# A helical minibinder for a SigE family sigma factor

The surface that this binder covers is mostly helical, with exposed leucines, valines and aromatic rings bordered by charged side chains, notably arginines. It belongs to a SigE family RNA polymerase sigma factor from Nocardioides, and the sequence used here may represent a single domain of that protein. The binder has 68 residues arranged in three helices.

Target sequence: MTRRDERLFVEFVAAHQERLRRAAFLITGDWASADDVTQEALVRLYVAMPRLGDLDSPMAYARRTVVNVAIDAARKRGTRERYEAREPVPPPSPDVAGAYAERTVVVAALEALAPRQRAVVVLRYFEDLSVEQTAQVMGCSPGTVKSQTARGLDTLRHALVEAGWHHEVELEVSE

Starting binder: PSDAERAEMERIRRRFRRIKRRLAEAKAAGDKKAISDLSFDMILLLMETNLFFPGLYEELMEELRRDA

Predicted structure:
């Protein structure tokens, strides 16, 4: 690792760490897992960075790592929760803290998607990647991205409706 | 906010403006499917913004209300 490579890595972390962390959180559903995923992705980038060619971007590499590790973490969490489930903790009672509840609804709705499908939706709509960029990150065809996006958005839409979530945004935008 | 947070908020503002423009075009064309899809895109963007940048969320919601 040269001094220039180290400077570029430090600049990358300063610019992009929180964006990677938020993407990891949307896939894993919890901040502890998201922090672990992000740390692993940055360590792997640090090791790989001197070997990245002109056509490979540090962000594309890190994002691919985040997605792969986050999907694995979400699958392990889902398996553990199914095994341990059946004594559900009741959700907090509805109260006047509606703004806080609104901020967490999208996370709960994303958990209705299977982890790989969730990752596709996160890349397409939260990271604003193209179908082609998403396909490259996911290691699948653009056709697979399109179908997983359509199915994922349909599931997400139903989950939001079932949560009884009606938002001023939907009224303002749908007119 | 850090330089990285400002850059991310600007990225969100650009996405917001793009979705608004495309919604206006879809409404002018009477394209019901595009209106539905773009409305949901906007809802997702605003829910993400509320989750991570609630101050920006309030700013964008005020803008939508003024334009309505």
């Amino acid at each position: 690792m040269t001094r220039r490579d180290e400077r570029l890595f430090v600049e990358f972390v300063a610019a992009h760490q929180e964006r990677l962390r938020r993407a990891a959180f949307l896939i894993t559903g919890d901040w502890a897992s998201a922090d672990d995923v992000t740390q692993e992705a940055l360590v792997r980038l640090y090791v790989a960075m001197p070997r990245l060619g002109d056509l490979d971007s540090p962000m594309a590499y890190a994002r691919r790592t985040v997605v792969n590790v986050a999907i694995d973490a979400a699958r392990k969490r889902g398996t553990r929760e199914r095994y341990e489930a059946r004594e559900p903790v009741p959700p907090p009672s509805p109260d006047v803290a509606g703004a806080y509840a609104e901020r967490t609804v999208v996370v709960a709705a994303l958990e209705a998607l299977a982890p790989r499908q969730r990752a596709v939706v996160v890349l397409r709509y939260f990271e604003d990647l193209s179908v082609e960029q998403t396909a490259q990150v996911m290691g699948c065809s653009p056709g697979t991205v399109k179908s997983q996006t359509a199915r994922g958005l349909d599931t997400l839409r139903h989950a939001l409706v079932e949560a009884g979530w009606h938002h001023e945004v939907e009224l303002e935008v749908s007119e | 906010p850090s330089d990285a947070e400002r850059a991310e908020m600007e990225r969100i503002r650009r996405r917001f403006r793009r979705i608004k423009r495309r919604l206006a075009e879809a409404k002018a064309a009477g394209d019901k499917k595009a209106i539905s899809d773009l409305s949901f895109d906007m809802i997702l963007l605003l829910m993400e913004t509320n989750l991570f940048f609630p101050g920006l969320y309030e700013e964008l919601m005020e803008e939508l209300r003024r334009d309505a």

All structures and outcomes described here are computed, and none has been tested by experiment. Each mutant is made from the working design, meaning the best binder up to that point, and is compared with it.

## The second helix and the hydrophobic surface

Given p.Ile43Thr, the model expects improved binding. Ile43, in the binder's second helix, lies against target Val169 and Glu170, whereas threonine keeps only the contact with Val169. Threonine is branched like isoleucine but smaller and more polar, which may suit a position beside a carboxylate, although the contacts alone do not explain the gain. Thr43 enters the working design.

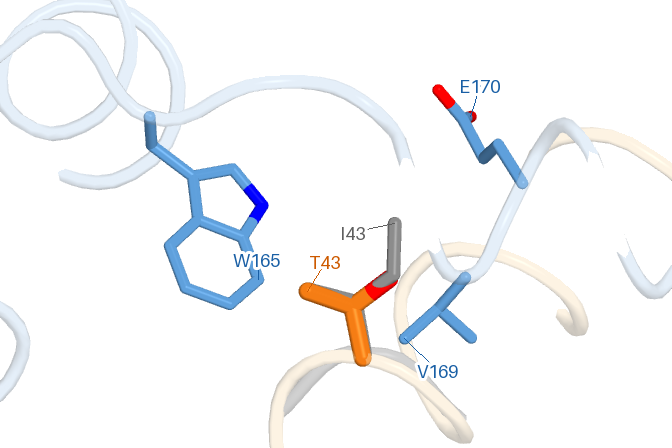
The p.Ile43Thr site with target Trp165, Val169 and Glu170, showing the old side chain in gray, the new one in orange and target residues in blue. Here and below, any dashes link polar atoms that lie close in one sampled model; only those that persist from model to model count as bonds in the text.

The predicted result of p.Met47Ile is poorer binding. One turn along the same helix, Met47 rests among target Val105, Val106, Leu160 and Trp165. Isoleucine keeps these partners except for Val105. Both side chains are hydrophobic, so the difficulty is probably shape: isoleucine branches next to the backbone and may fit less easily than the flexible methionine. Met47 stays.

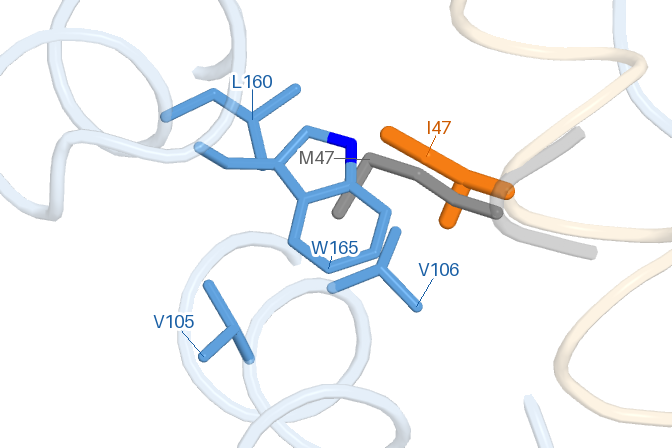
The p.Met47Ile site with target Val105, Val106, Leu160 and Trp165.

Compared with the working design, p.Phe40Tyr produces much looser predicted binding. Binder Phe40 sits against target Leu153, Leu156, Arg157 and Leu160, and of these tyrosine retains only Arg157. The added hydroxyl needs both room and a hydrogen-bonding partner. A patch of leucines offers no such partner, which plausibly forces the ring away. The mutation is discarded.

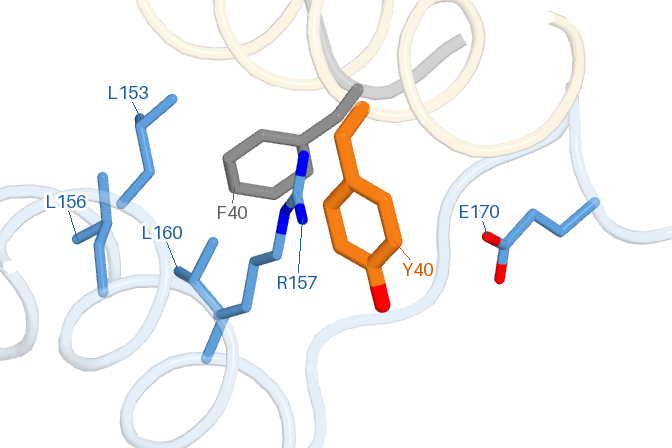
The p.Phe40Tyr site with target Leu153, Leu156, Arg157, Leu160 and Glu170.

With p.Met47His and p.Leu64Ile together, binding is expected to improve. His47 stays against target Val106 and Trp165 but gives up methionine's contacts with Val105 and Leu160. In the binder's third helix, Leu64 only grazes target Glu172 and Val173, while Ile64 settles against both. The gain could come from a flat histidine ring beside the tryptophan, from the closer fit at position 64, or from both, and this mutant cannot separate them. Both mutations join Thr43 in the working design.

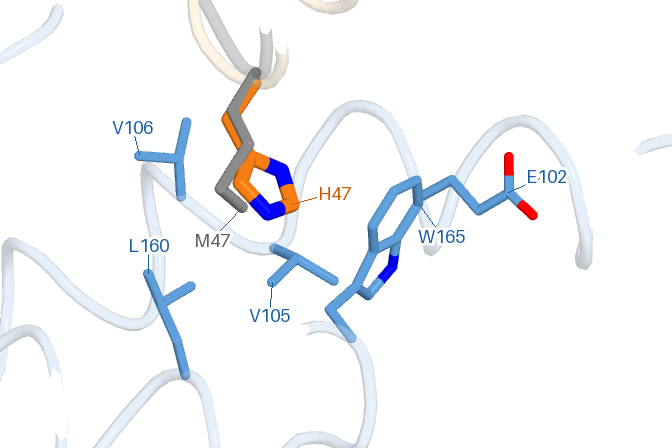
The p.Met47His site with target Glu102, Val105, Val106, Leu160 and Trp165.

For p.Leu51Asp, the prediction is far poorer binding. Leu51, near the end of the binder's second helix, covers target Phe25 and Val107. Aspartate leaves them and makes only glancing contact with Glu102, Arg103 and Val106. Around target Arg22, binder Phe53 loses its contact, Glu48 gains a salt bridge and Arg11 brings a like charge close. Arg11 also gains a hydrogen bond to the backbone of target Phe126. The new polar bonds apparently cannot repay the cost of putting a carboxylate on a nonpolar patch, and Leu51 is retained.

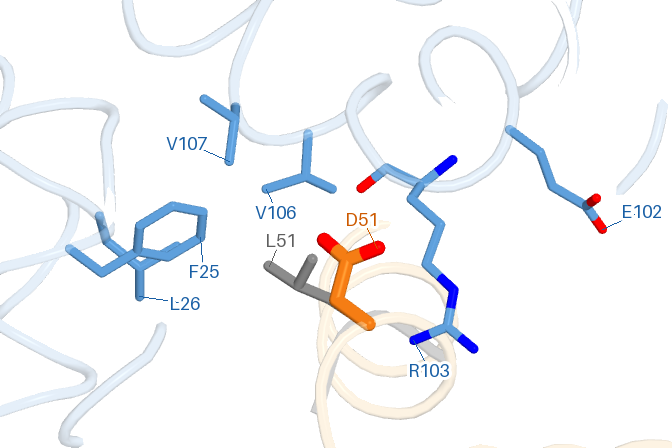
The p.Leu51Asp site with target Phe25, Leu26, Glu102, Arg103, Val106 and Val107.

## Polar positions along the second helix

Relative to the working design, p.Ser39Glu gives roughly equivalent predicted binding. Binder Ser39 brushes target Val173 and Ser174, and glutamate finds no lasting partner. Elsewhere, binder Phe40 gains contact with target Trp165 and binder Pro54 with target Arg103, while the salt bridge from binder Arg65 to target Glu172 disappears. Position 39 seems peripheral enough to accept a charge without profiting from it. The working design keeps serine.

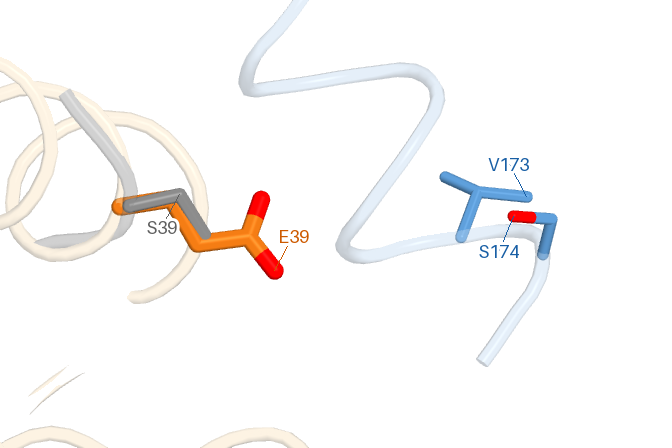
The p.Ser39Glu site with target Val173 and Ser174.

Given p.Ser36Glu, the model expects binding to be essentially unaltered. Binder Ser36 has only a marginal contact with target Arg157, and the same is true of glutamate. An acid near an arginine could form a salt bridge, but none appears, perhaps because the side chains remain mobile and solvated. This mutation is not carried forward.

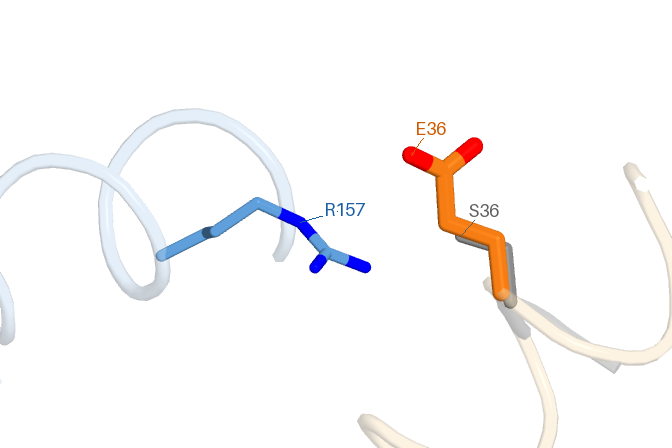
The p.Ser36Glu site with target Arg157.

The computed outcome of p.Glu48Asp is much poorer binding. Binder Glu48 lies against target Phe126, and aspartate does too. The differences appear elsewhere: binder Leu51 loses target Phe25, although binder Arg15, Phe40 and Leu44 gain interactions with target Asp128, Leu153 and Phe126, respectively. Aspartate is one methylene shorter and less favorable in a helix, so it may disturb the seating of Leu51. The contacts account only partly for so large a loss. Glu48 stays.

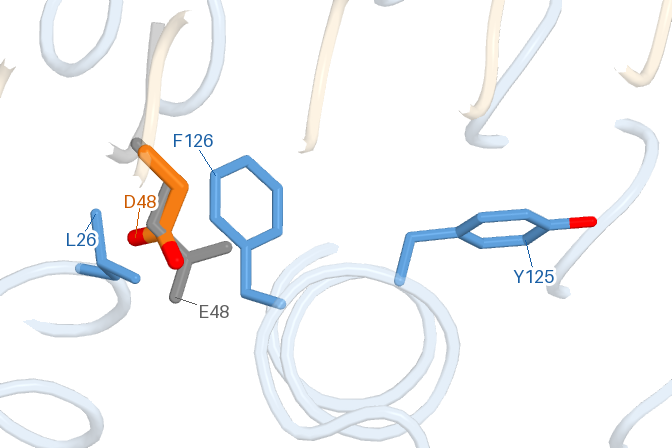
The p.Glu48Asp site with target Leu26, Tyr125 and Phe126.

## The arginine pair and the hydrophobic surface

Against the working design, p.Glu8Val yields far looser predicted binding. Glu8, in the binder's first helix, forms salt bridges with target Arg19 and Arg22. Valine can form neither and merely skims Arg22, and binder Arg11 also loses its contact with Arg19. The likely lesson is that this positive patch needs a countercharge, especially with a binder arginine so close by. The mutation is rejected.

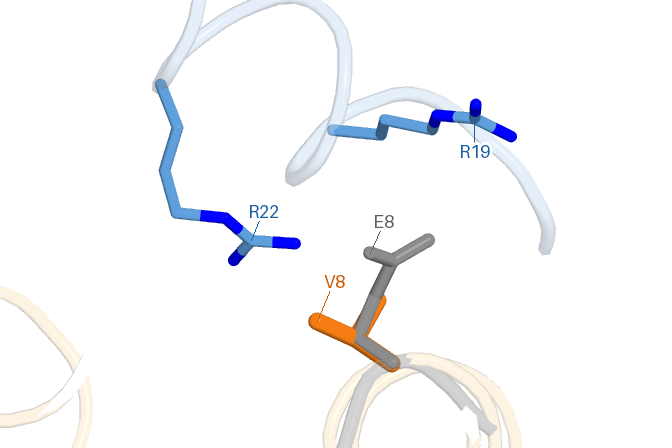
The p.Glu8Val site with target Arg19 and Arg22.

When p.Thr43Ile and p.His47Met are combined, the model expects diminished binding. The pair restores two starting residues while leaving Ile64 in place. Thr43 is now only lightly in touch with target Val169 and Glu170, whereas isoleucine presses against both and against Trp165. Met47 recovers target Val105 and Leu160, and binder Phe40 regains target Leu153. More extensive contact thus need not mean a better design, and the contacts do not explain this decline. Thr43 and His47 are favored as a pair and both remain, though their separate shares are unresolved.

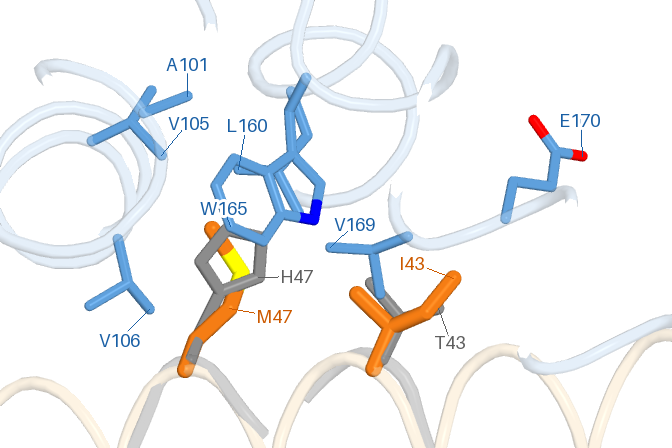
The p.Thr43Ile and p.His47Met sites with target Ala101, Val105, Val106, Leu160, Trp165, Val169 and Glu170.

For p.Phe40Tyr, now made alongside His47 and Ile64, the prediction is much poorer binding. The binder's ring leaves target Leu156 and Leu160, keeping Arg157 and picking up Val161. Binder Asp37 gains a salt bridge to target Arg157, and binder Arg11 a hydrogen bond to the backbone of target Phe126, but these do not compensate. Losing the leucines in two backgrounds strengthens the inference that this patch cannot accommodate the hydroxyl. Phe40 is kept.

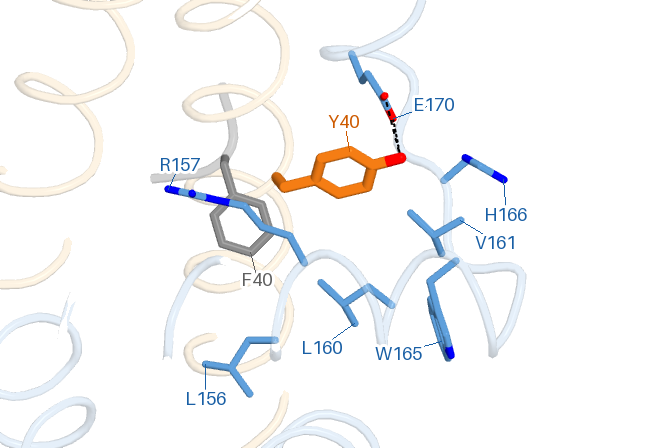
The p.Phe40Tyr site with target Leu156, Arg157, Leu160, Val161, Trp165, His166 and Glu170.

## The first helix and the neighboring aromatic patch

Compared with the working design, p.Ala4Gly produces looser predicted binding. Ala4, near the start of the binder's first helix, sets its methyl group against target Ala15. Glycine has no persistent contact with the target and also makes a helix more flexible. Either effect could underlie the loss, and Ala4 stays.

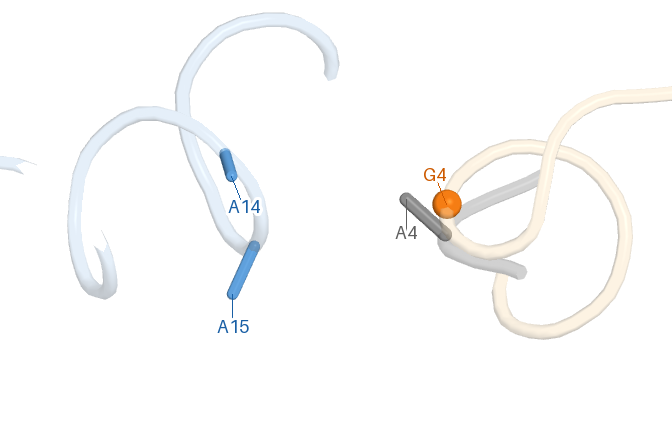
The p.Ala4Gly site with target Ala14 and Ala15.

Given p.Ala4Arg with p.Lys27Arg, the model expects diminished binding. Arg4 keeps the contact with target Ala15 and adds Ala14, including a hydrogen bond to its backbone. Toward the other end of the first helix, Lys27 only brushes target Val173, Ser174 and Glu175, while Arg27 lies against Val173. Binder Phe40 also regains target Leu153. These added contacts offer no explanation for the decline, which cannot be assigned to either arginine alone. Neither is adopted.

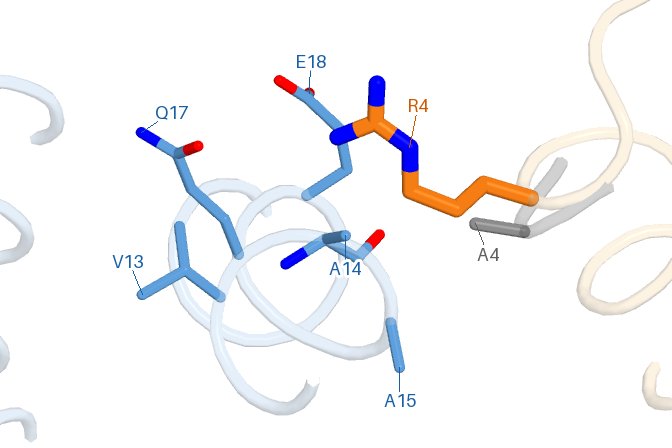
The p.Ala4Arg site with target Val13, Ala14, Ala15, Gln17 and Glu18.

The predicted result of p.Glu8Asp is improved binding. Binder Glu8 reaches both target Arg19 and Arg22, whereas aspartate lies against Arg22 and forms its salt bridge there alone. The distant bridge between binder Arg65 and target Glu172 is lost. Unlike valine, aspartate preserves the negative charge, and its shorter side chain may hold that charge against Arg22 with less loss of flexibility. The same shortening that is costly at position 48 is favorable here. Asp8 enters the working design.

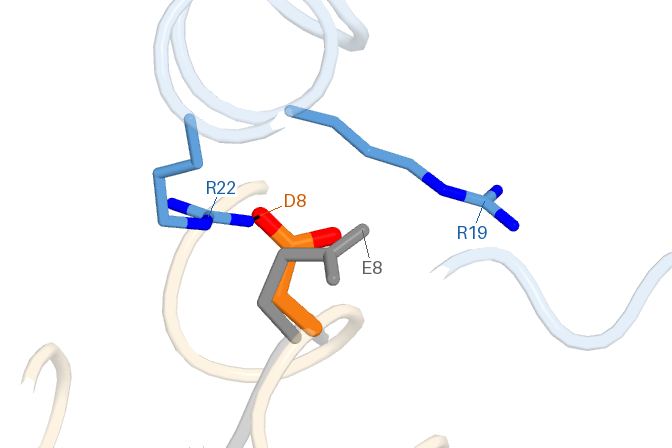
The p.Glu8Asp site with target Arg19 and Arg22.

Relative to this working design, p.Arg18Val gives looser predicted binding. Arg18, midway along the binder's first helix, forms a salt bridge with Asp128 in a target loop. Valine is short and uncharged and makes no stable contact, and binder Asp8 also fits less closely against target Arg22. The bridge probably helps to hold the first helix in position, and Arg18 is retained.

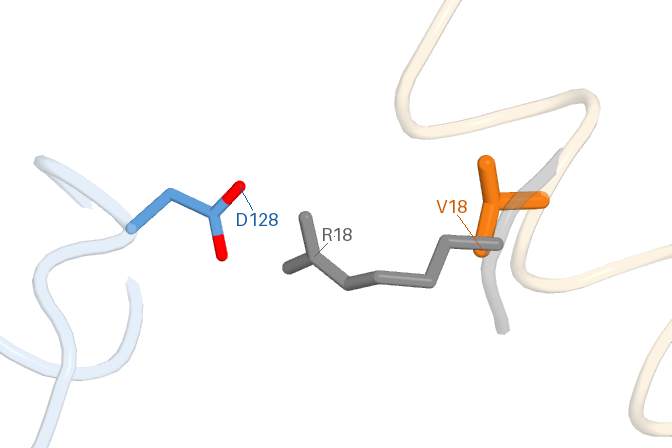
The p.Arg18Val site with target Asp128.

With p.Arg18Glu and p.Phe52Lys together, the model expects greatly diminished binding. It cannot place this mutant on the target with confidence, so no new contacts can be described. In the working design, Arg18 pairs with target Asp128, and Phe52 nestles among target Arg22, Phe25, Leu26 and Trp31. Glutamate would face a like charge, while lysine would bring a positive charge into a largely nonpolar site beside an arginine. Either could be disruptive, and their effects cannot be separated. Both are discarded.

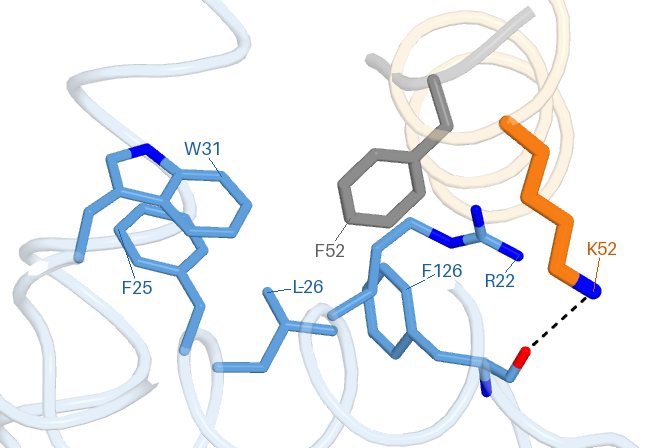
The p.Phe52Lys site with target Arg22, Phe25, Leu26, Trp31 and Phe126.

## What the target asks of a binder

The best design carries p.Glu8Asp, p.Ile43Thr, p.Met47His and p.Leu64Ile. It is predicted to bind far better than the starting binder, and its interface is modelled with confidence.

Final binder: PSDAERADMERIRRRFRRIKRRLAEAKAAGDKKAISDLSFDMTLLLHETNLFFPGLYEELMEEIRRDA

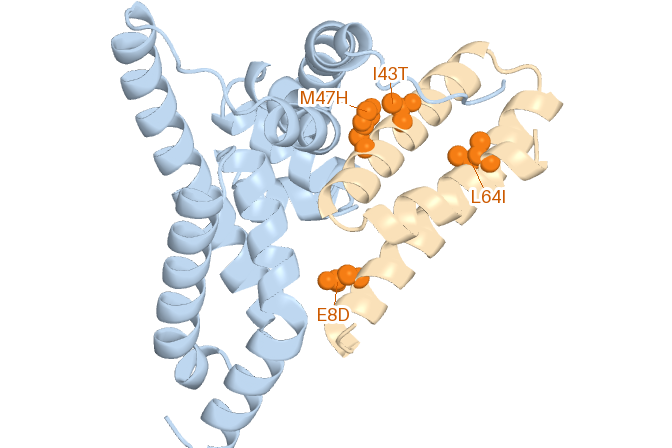
The complete final complex, with the target in pale blue, the binder in pale orange and side chains that differ from the start as orange spheres.

The predictions favor a second helix that presents nonpolar side chains to the target's leucines and aromatic rings. Binder Phe40 covers target Leu156 and Leu160, and binder Leu51 covers target Phe25. Binder Leu44, against target Tyr125 and Leu156, and Phe52, beside target Phe25 and Trp31, complete this face, although neither is tested alone. Position 48 prefers the longer glutamate against target Phe126. Threonine is favored over isoleucine at 43, and His47 with Ile64 is favored as a combination, even though positions 43 and 64 make no steady target contact in the final model.

On the first helix, the predictions favor complementary charges: an acid at 8, preferably aspartate, for target Arg22, and arginine at 18 for target Asp128. Alanine suits position 4, and binder Arg15, which is never varied, hydrogen-bonds to the backbone of target Tyr125 and Phe126. Positions 36 and 39 accept either serine or glutamate.

The predictions argue most strongly against tyrosine at 40, aspartate at 48 or 51, loss of the acid at 8, and the pairing of Glu18 with Lys52. They also disfavor glycine at 4, valine at 18, isoleucine at 47 and the pairing of Arg4 with Arg27. Throughout, matching the shape and charge of each patch is a better guide to predicted binding than simply adding contacts.